# Side-chain edits at the interface of an antibody and a minor capsid protein

The target is a minor capsid protein from Bacillota, or possibly one domain of it.

Target sequence, whose residues are cited without a prefix: MIKPIPKRLLPHNCTYKEYLGNTGEGDEWGADTPLKFVKVEEKTQLKVTSNGREIVGNARLFYDLTNSSGLSDKPVQNSKIIFKDREYRVVDTDVLCGEEDNPHHYEVMLK

Starting antibody Fv, with heavy (H:) and light (L:) chains each numbered sequentially: VH: DVQLQESGPGLVKPSQSLSLTCSVTGYSYQHLIRYNWIRQFPGNKLEWMGYISNDGSIAYNPSLKNRVSITRDTSKNQFFLKLNSVTAEDTARYYCTREHYYILYWGQGTLVTVSA VL: DIVMTQSQKFMSTSVGDRVSITCKASQNVEGYVAWYQQKPGQSPKLLIYSASDRYTGVPDRFTGSGSGTDFTLTINNMKSEDLADYFCQQGYSVVLTFGAGTKLELK

A model of the two together, with the target as the first chain:
């Protein structure tokens, strides 16, 4: 049986701000939501795009459905994650399942 | 599969420093990985000494009173243990382990004897 | 530190026996318990993780059970190759801790 990710492997806290959409006058984000007992694995890359060279930070956030706290639902695409004074955007979220297709944890891809 | 091999001097004099290398080879998943140093004393007692993670974070057993340091060379995929001011009580078999989530995979271990 | 206590240091057994080795944690470890087999001159070999899950290649005569603070490794139909030291280990706290071991011996 796959157990939850233990809290000792989830040493980080961060802030989540849910993307609320764009009204044509700009994007809106919700209130600060603290996330506890997560793991943020950061990586910085240089990416070549059609607009020239960009320095992109990326990260992967591990949120255990049992041992982490703060989220009521799966993170919404384009939401913000603030970690160590860095601001990330949610690109996508993978739902990793344990036994019998029950959700076990989220892996949240950040840029 | 991942392979772990410890190496270093087998004999160290009291008051000197013990230095060991863990060489890691083979394919591995790269997230939520820790490399631990664990030693086994005569009489079989096992003691966790500390870890270094794949993102460079470190923790040490407080019982070692800041005598321990763990470092890495990511270009060679190697991890290092340094234990300062050794005594005969530090004589043990020293293991490196790869931890994925909470599951430990052990190296072969290397015996270190502290003797005048 | 979380203390892992294996109250039996030695156990005498015979081929074909059912053997149960116990391990008690000083606090709830939420089932983050591993069991290892160690033979002379060898490194510990993982048998059981998460209290009850067999590691790949481990014979099904090895079973792990327990929750909270009380954990058991059971060997059904004991074989001569099972004569070894057995250790429990908790992985709940940052400081990992191990039981003192139980040595299986032939009668």
């Amino acid at each position: 049986m796959i157990k939850p990710i233990p809290k000792r492997l989830l040493p980080h806290n961060c802030t989540y701000k849910e993307y609320l959409g764009n009204t044509g006058e700009g994007d809106e984000w919700g209130a600060d939501t603290p996330l506890k007992f997560v793991k943020v694995e950061e990586k910085t890359q240089l990416k070549v795009t059609s607009n020239g060279r960009e320095i992109v930070g990326n990260a992967r956030l591990f949120y255990d459905l049992t041992n982490s706290s703060g989220l009521s639902d799966k993170p919404v695409q384009n939401s913000k994650i603030i970690f160590k004074d860095r601001e990330y955007r949610v690109v996508d979220t993978d739902v990793l399942c344990g036994e019998e297709d029950n959700p076990h944890h989220y892996e949240v891809m950040l840029k | 599969d991942v392979q772990l091999q410890e190496s270093g001097p087998g004999l160290v004099k009291p008051s000197q420093s013990l230095s060991l290398t863990c060489s890691v080879t083979g394919y591995s998943y790269q997230h939520l990985i820790r490399y631990n140093w664990i030693r086994q004393f005569p009489g079989n007692k096992l003691e966790w000494m500390g870890y270094i993670s794949n993102d460079g974070s470190i923790a040490y057993n407080p019982s070692l009173k800041n005598r321990v340091s763990i470092t890495r060379d990511t270009s060679k995929n190697q991890f290092f243990l340094k234990l300062n001011s050794v005594t005969a009580e530090d004589t043990a078999r020293y293991y490196c382990t790869r931890e994925h989530y909470y599951i430990l995979y052990w190296g072969q271990g290397t015996l270190v004897t502290v003797s005048a | 530190d979380i203390v892992m206590t294996q109250s039996q240091k030695f156990m005498s057994t015979s081929v074909g026996d059912r053997v149960s080795i116990t391990c008690k944690a000083s606090q709830n470890v939420e089932g983050y318990v591993a069991w290892y087999q160690q033979k002379p001159g060898q490194s510990p070999k993982l048998l059981i993780y998460s209290a009850s899950d067999r590691y790949t290649g481990v014979p099904d005569r090895f079973t792990g059970s327990g929750s909270g603070t009380d954990f058991t490794l059971t060997i059904n139909n004991m074989k001569s190759e099972d004569l070894a030291d057995y250790f429990c280990q908790q992985g709940y706290s940052v400081v990992l801790t191990f039981g003192a071991g139980t040595k299986l011996e032939l009668k």

All structures and binding outcomes here are computed predictions, with no measured affinities behind them.

## 1. L:tyrosine 92 to tryptophan

The starting design is the first baseline. Its L:Tyr92, in CDR-L3, only grazes the target's Arg8. Changing it to tryptophan greatly weakens predicted affinity.

The mutant cannot be placed on the target with confidence. So marginal a contact does not explain the loss, though the larger ring may disturb the loops around it.

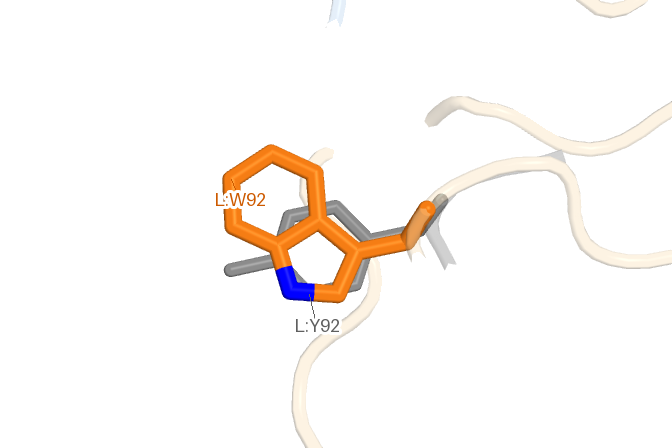
L:tyrosine 92 to tryptophan, with no target residue near enough to draw; close-ups show the old side chain in gray, the new one in orange and target residues in blue. The close-ups each come from a single predicted structure, whose polar contacts are dashed; some don't hold up in repeat predictions, and the text doesn't count them.

## 2. L:tyrosine 92 to aspartate

The same tyrosine, at the fringe of Arg8, now becomes a small acid. Once this edit is introduced, the modelled interaction weakens.

L:Asp92 still only brushes Arg8 and forms no salt bridge. Since both a larger ring and a short acid fare worse, tyrosine may matter here for the shape of the antibody's own binding surface.

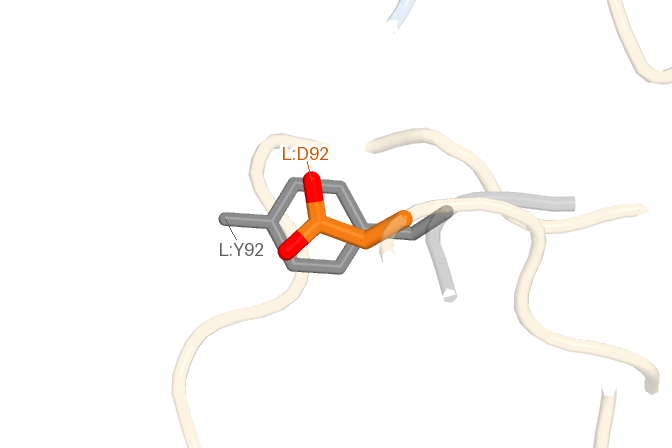
L:tyrosine 92 to aspartate, with no target residue within drawing range.

## 3. L:tyrosine 32 to leucine

L:Tyr32, in CDR-L1, lies against Lys3 and Pro6 and hydrogen-bonds to the backbone of Pro4, all near the target's N-terminus. With leucine in its place, the prediction is a much worse binder.

No reliable binding mode emerges. Leucine remains hydrophobic, but it has neither a hydroxyl for the backbone nor a flat aromatic face to lay against proline, and either loss could matter.

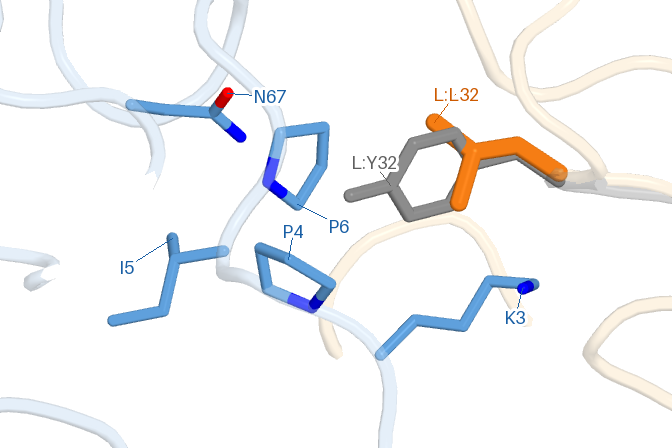
L:tyrosine 32 to leucine, overlaid on the baseline's pose beside target Lys3, Pro4, Ile5, Pro6 and Asn67.

## 4. L:glutamate 30 to histidine

L:Glu30, also in CDR-L1, makes only glancing contact with Lys3. Histidine at this position sharply lowers predicted affinity.

The mutant's placement is uncertain, so its contacts cannot be read. The edit removes a negative charge near a segment carrying Lys3, Lys7 and Arg8, and electrostatic attraction may contribute more than the faint direct contact suggests.

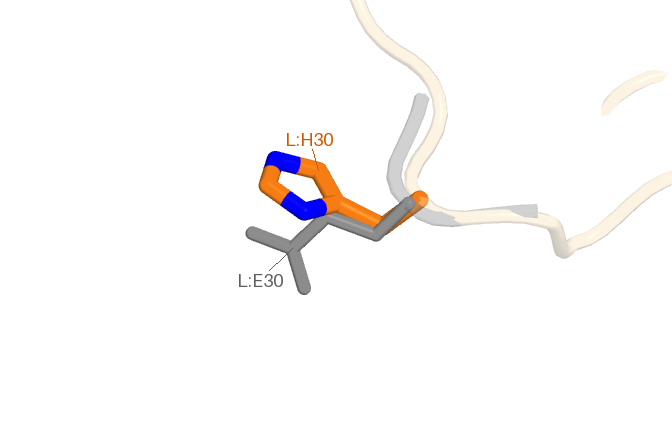
L:glutamate 30 to histidine, with no target residue close enough to appear.

## 5. L:tyrosine 32 to valine and L:serine 93 to aspartate

This mutant alters the tyrosine that holds Lys3, Pro4 and Pro6, along with a CDR-L3 serine that just reaches Arg8. Once both edits are in place, the computed interaction weakens greatly.

Again there is no dependable pose. Valine, like leucine, lacks the ring and hydroxyl, which fits mutant 3, but this result cannot divide the loss between the two edits.

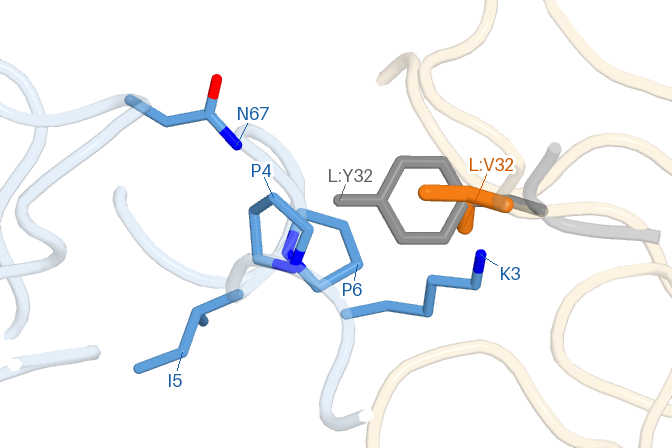
L:tyrosine 32 to valine, with target Lys3, Pro4, Ile5, Pro6 and Asn67.

## 6. H:histidine 31 to tyrosine

H:His31, in CDR-H1, rests on Glu41, Arg60 and Phe62 in the target's strands and hydrogen-bonds to Glu41. Tyrosine here gives a worse predicted binder.

H:Tyr31 covers the same residues, but its hydrogen bond goes to Gln45 instead. The shorter histidine seems better placed to satisfy the Glu41 carboxylate, and a bond to a neutral amide may be poor compensation.

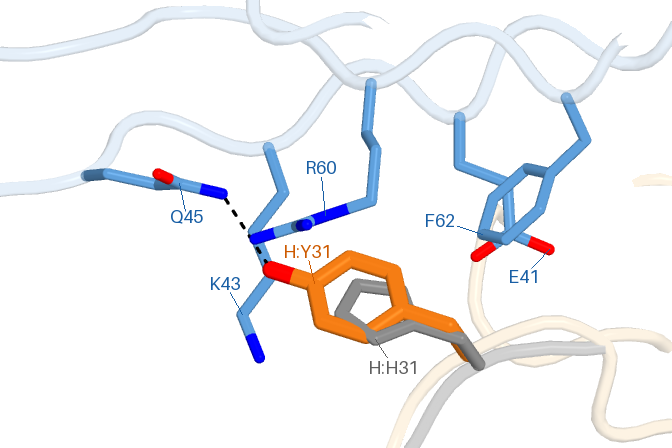
H:histidine 31 to tyrosine, among target Glu41, Lys43, Gln45, Arg60 and Phe62.

## 7. L:serine 93 to aspartate

The edit to L:Ser93, which barely meets Arg8, is now made alone. It weakens predicted affinity, though less than the pair in mutant 5.

The pose is uncertain, and the contacts offer no explanation. The comparison suggests that valine added to the earlier loss. As at L:92, putting an acid near Arg8 is not enough to help.

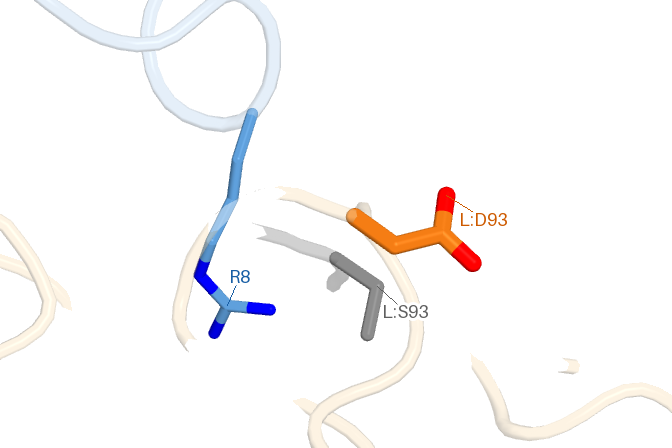
L:serine 93 to aspartate, beside target Arg8.

## 8. H:arginine 34 to leucine

H:Arg34, in CDR-H1, faces a short helix of the target. It touches Leu9 and hydrogen-bonds to the backbone of Arg8, with its positive charge close to that of Arg8. Once leucine is introduced, the modelled interaction strengthens, and this mutant becomes the baseline.

H:Leu34 keeps the contact with Leu9 and gives up the hydrogen bond. Elsewhere, H:Asn36 gains a hydrogen bond to Arg8, H:Asp55 settles against Glu41, and H:Tyr101 meets Pro6. Relief of charge repulsion probably outweighs the lost bond, while leucine suits the nonpolar Leu9.

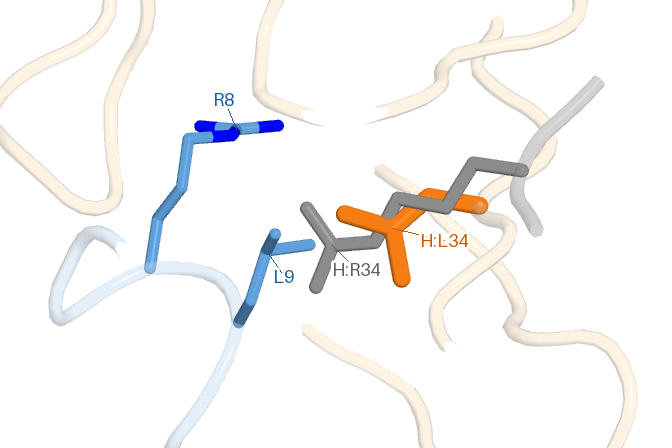
H:arginine 34 to leucine, facing target Arg8 and Leu9.

## 9. H:serine 57 to aspartate

H:Ser57, in CDR-H2, hydrogen-bonds to His12. Aspartate at this position makes a better predicted binder and joins H:Leu34 in the baseline.

H:Asp57 retains the bond to His12 and adds a salt bridge to Lys39, which already pairs with H:Asp55. The gain likely comes from adding a complementary charge without sacrificing what serine provided.

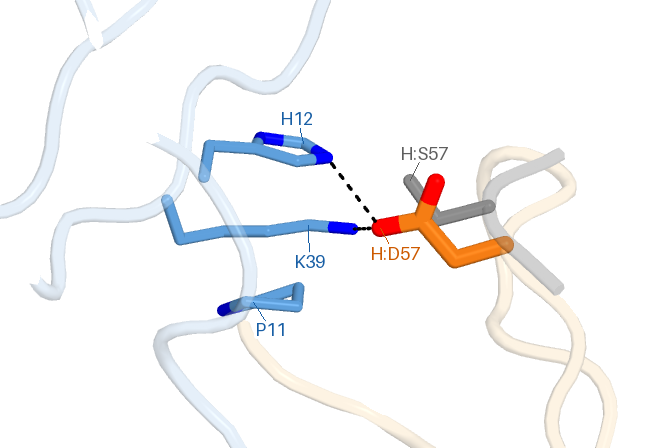
H:serine 57 to aspartate, with target Pro11, His12 and Lys39.

## 10. H:tyrosine 51 to histidine

H:Tyr51, in CDR-H2, lies at the edge of Arg8. Changing it to histidine leaves predicted affinity about where it was, and the baseline keeps tyrosine.

H:His51 hydrogen-bonds to Arg8 and H:Asp57 fits more closely against His12, while H:Tyr29 loses touch with Lys43. These changes may cancel. A new hydrogen bond also need not bring a net gain, since its partners must first give up water.

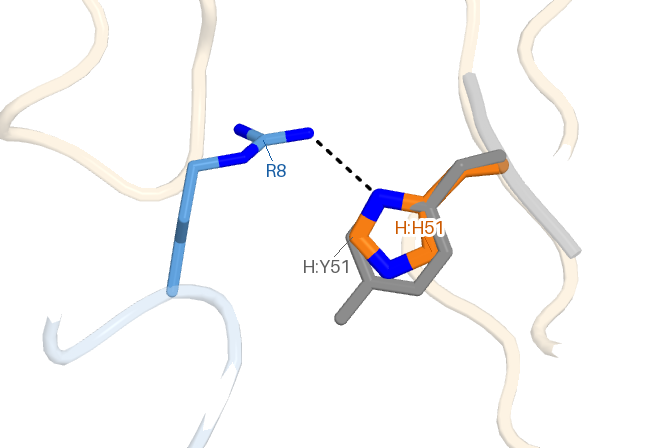
H:tyrosine 51 to histidine, next to target Arg8.

## 11. H:serine 53 to valine

H:Ser53, in CDR-H2, has only a faint contact with Lys39. Once valine replaces it, the computed interaction weakens.

H:Val53 is no more engaged with Lys39, and a backbone hydrogen bond from L:Glu30 to Lys3 disappears across the interface. The local contacts do not account for this, though a branched, nonpolar side chain may fit the loop less well.

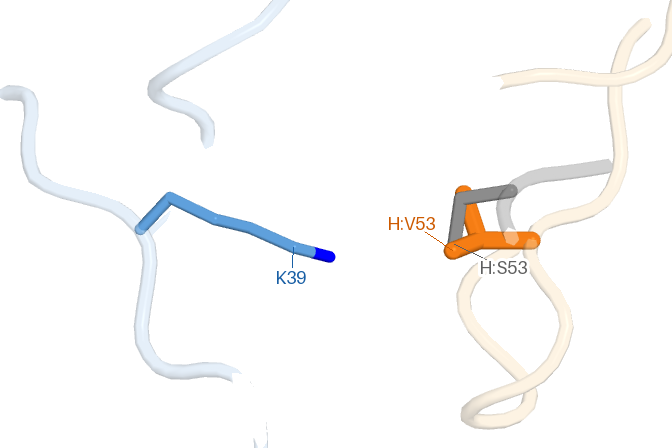
H:serine 53 to valine, near target Lys39.

## 12. L:leucine 96 to arginine

L:Leu96, in CDR-L3, sits against Arg8. With arginine here, the design is predicted to be a far worse binder.

L:Arg96 still touches Arg8 but brings a like charge beside it. L:Gly91 gains a backbone hydrogen bond to Arg8, while three heavy-chain contacts lapse: H:Tyr29 with Lys43, H:His31 with Glu41, and H:Tyr101 with Pro6. Repulsion probably unsettles the complex, the converse of mutant 8.

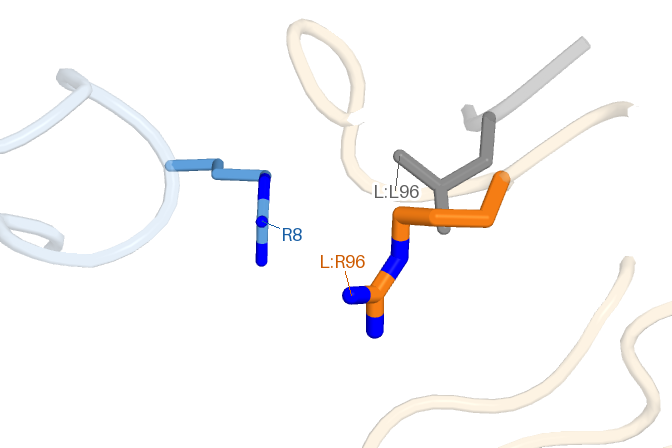
L:leucine 96 to arginine, beside target Arg8.

## 13. H:aspartate 55 to serine

H:Asp55, in CDR-H2, forms a salt bridge with Lys39 but also presses against the negatively charged Glu41. Serine leaves predicted affinity essentially unchanged, so aspartate stays.

H:Ser55 hydrogen-bonds to Lys39 and keeps the contact with Glu41, while L:Tyr32 picks up a hydrogen bond to Asn67. Removing the charge plausibly sheds an attraction and a repulsion of similar value.

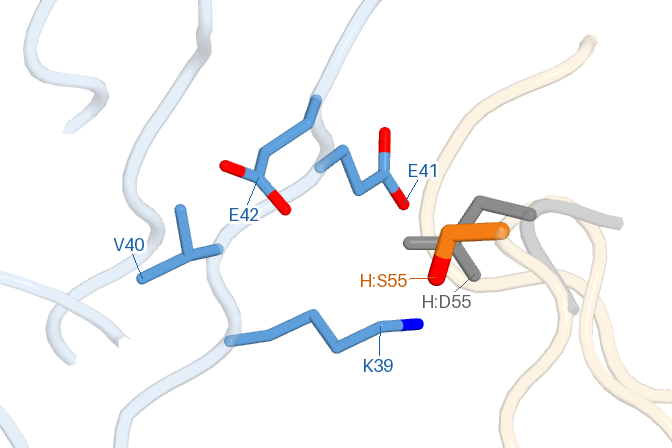
H:aspartate 55 to serine, with target Lys39, Val40, Glu41 and Glu42.

## 14. H:leucine 34 to arginine and H:aspartate 57 to glutamate

One edit restores arginine where H:Leu34 touches Leu9. The other lengthens the acid that engages His12 and Lys39. Once both are introduced, the modelled interaction weakens.

H:Glu57 keeps both partners, and H:Arg34 recovers its backbone hydrogen bond along with the unfavorable approach to Arg8. H:Tyr29 exchanges Lys43 for a hydrogen bond to Glu107, and H:Tyr102 gains contact with Lys3 and Pro6. The H:His31 packing against Glu41 and the H:Tyr101 packing against Pro6 are lost. Mutant 8 makes arginine the likelier cause, but glutamate's own effect is not isolated.

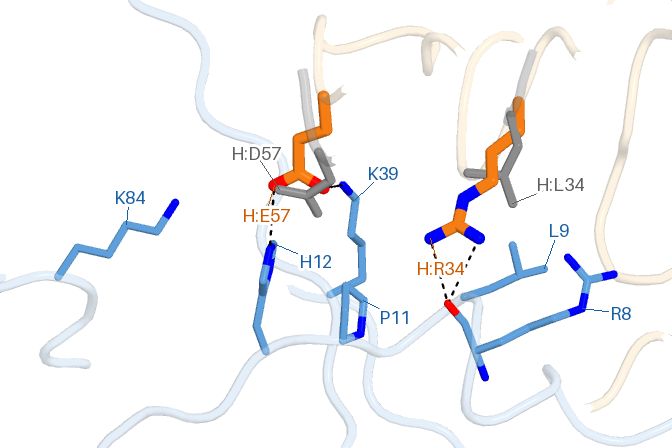
H:leucine 34 to arginine and H:aspartate 57 to glutamate, with target Arg8, Leu9, Pro11, His12, Lys39 and Lys84.

## 15. H:leucine 34 to isoleucine and H:tyrosine 51 to phenylalanine

Two conservative edits alter the leucine touching Leu9 and the tyrosine skirting Arg8. Together they yield a worse predicted binder.

H:Ile34 still meets Leu9, and H:Phe51 now lies against Arg8. However, H:Tyr101 loses Pro6 and Leu9, and L:Glu30 loses its backbone bond to Lys3. Either the changed branching or the missing hydroxyl could shift the fit around the helix.

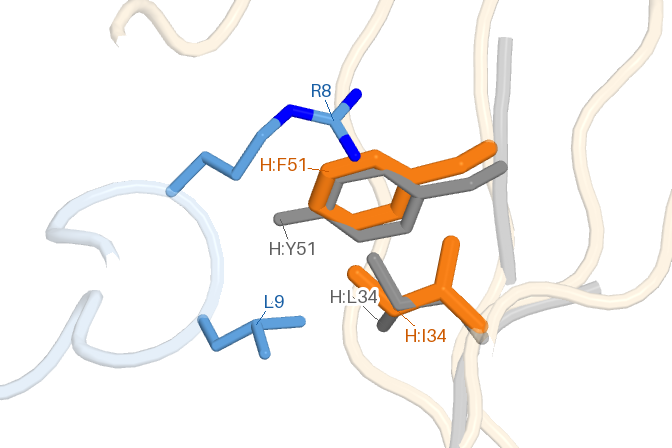
H:leucine 34 to isoleucine and H:tyrosine 51 to phenylalanine, around target Arg8 and Leu9.

## 16. H:tyrosine 29 to histidine and L:glycine 31 to serine

H:Tyr29, in CDR-H1, leans on Lys43, while L:Gly31, in CDR-L1, scarcely reaches Lys3. The two edits together improve predicted affinity, and both enter the baseline.

Neither new residue keeps a consistent contact with the target. Instead, H:Tyr51 closes on Arg8, H:Asn54 hydrogen-bonds to Glu41, and H:Asp57 adds a salt bridge to Lys84. H:Tyr101 releases Leu9, and both L:Glu30 and L:Tyr32 lose their contacts with Lys3. The benefit appears indirect, perhaps a resettling of the loops, and cannot be assigned to either edit alone.

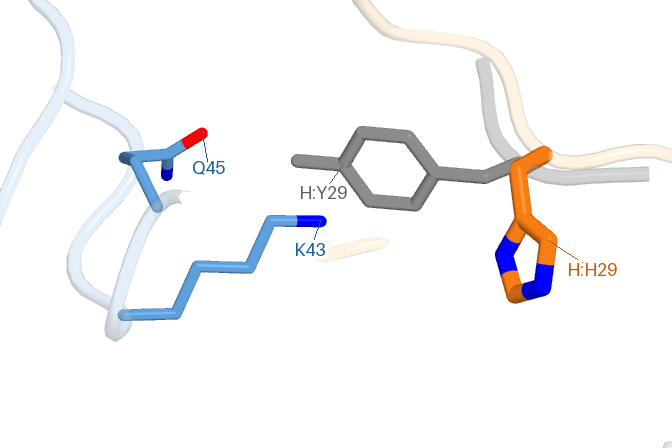
H:tyrosine 29 to histidine, near target Lys43 and Gln45.

## 17. L:serine 50 to tryptophan

L:Ser50, in CDR-L2, touches Lys3. Once tryptophan is introduced, the computed interaction holds at about the same strength, and serine is retained.

L:Trp50 covers both Lys3 and Pro4, and L:Tyr92 reaches Lys7. Meanwhile H:Tyr51 leaves Arg8, and L:Tyr32 loses a hydrogen bond to the Lys7 backbone. There is apparently room for bulk here, but the extra packing seems offset by these losses.

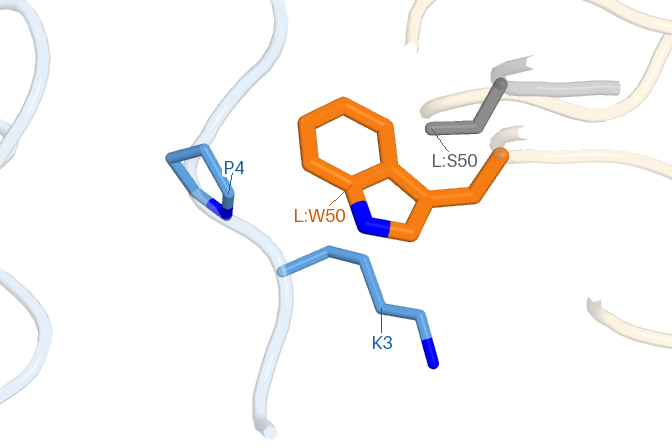
L:serine 50 to tryptophan, against target Lys3 and Pro4.

## 18. H:aspartate 55 to glycine

H:Asp55 still pairs with Lys39 while lying against Glu41. With glycine in its place, the prediction is a much worse binder.

No trustworthy pose is found. Serine was tolerated on an earlier baseline, so loss of charge alone is an unlikely explanation. Glycine also removes the side-chain hydrogen bond and packing that serine preserved, and it may loosen the loop.

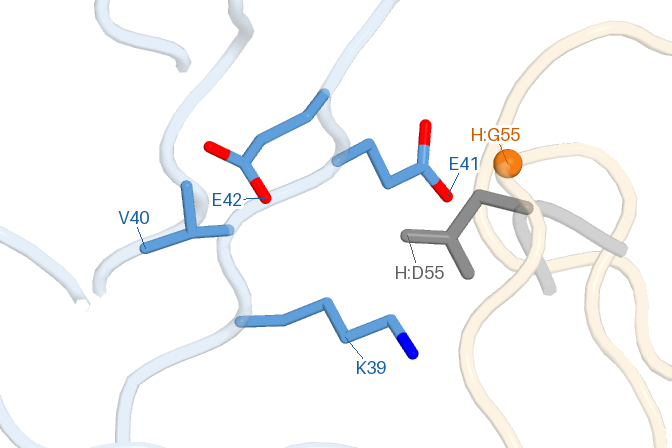
H:aspartate 55 to glycine, with target Lys39, Val40, Glu41 and Glu42.

## What the target wants from a binder

The best design is mutant 16, which has a confidently modelled interface and is predicted to bind far better than the start. It carries H:arginine 34 to leucine, H:serine 57 to aspartate, H:tyrosine 29 to histidine and L:glycine 31 to serine.

Final sequence: VH: DVQLQESGPGLVKPSQSLSLTCSVTGYSHQHLILYNWIRQFPGNKLEWMGYISNDGDIAYNPSLKNRVSITRDTSKNQFFLKLNSVTAEDTARYYCTREHYYILYWGQGTLVTVSA VL: DIVMTQSQKFMSTSVGDRVSITCKASQNVESYVAWYQQKPGQSPKLLIYSASDRYTGVPDRFTGSGSGTDFTLTINNMKSEDLADYFCQQGYSVVLTFGAGTKLELK

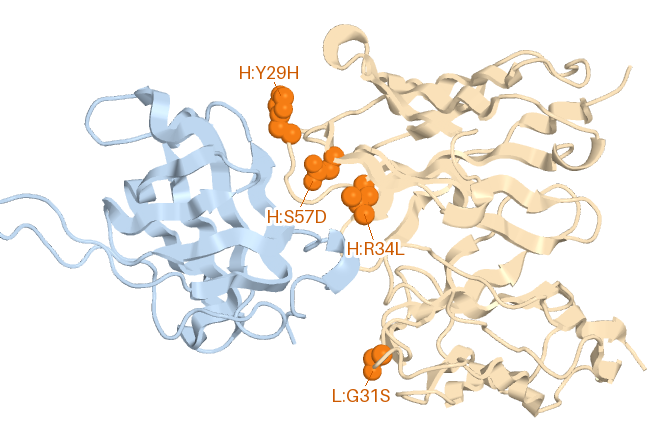
The final complex, with the target in pale blue, the antibody in pale orange and side chains that differ from the start as orange spheres.

Around Arg8 and Leu9, the predictions favor leucine at H:34 and L:96, and disfavor arginine at either. Arg8 also receives a salt bridge from H:Glu99, packing from H:Tyr51, and hydrogen bonds from H:Asn36 and the backbone of L:Ser93 and L:Val94. Further acids at L:92 or L:93 are disfavored.

On the strands, the predictions favor H:His31 for Glu41, Arg60 and Phe62, and H:Asp57 for His12, Lys39 and Lys84. H:55 appears to need a small polar side chain that reaches Lys39, with aspartate and serine both serving. H:Leu32 and H:Asn54 complete this patch, though neither was varied.

Along the proline-rich N-terminus, the predictions favor the aromatic L:Tyr32, flanked by the untested H:Tyr101 and H:Tyr102. They also favor keeping L:Glu30, which ends up paired with Lys7, while L:Asp53 pairs with Lys3.

Overall, the predictions argue against positive charge beside Arg8, leucine or valine at L:32, and glycine at H:55. They also counsel care with residues that hardly touch the target, since replacing L:Tyr92, L:Glu30 or H:Ser53 costs predicted affinity.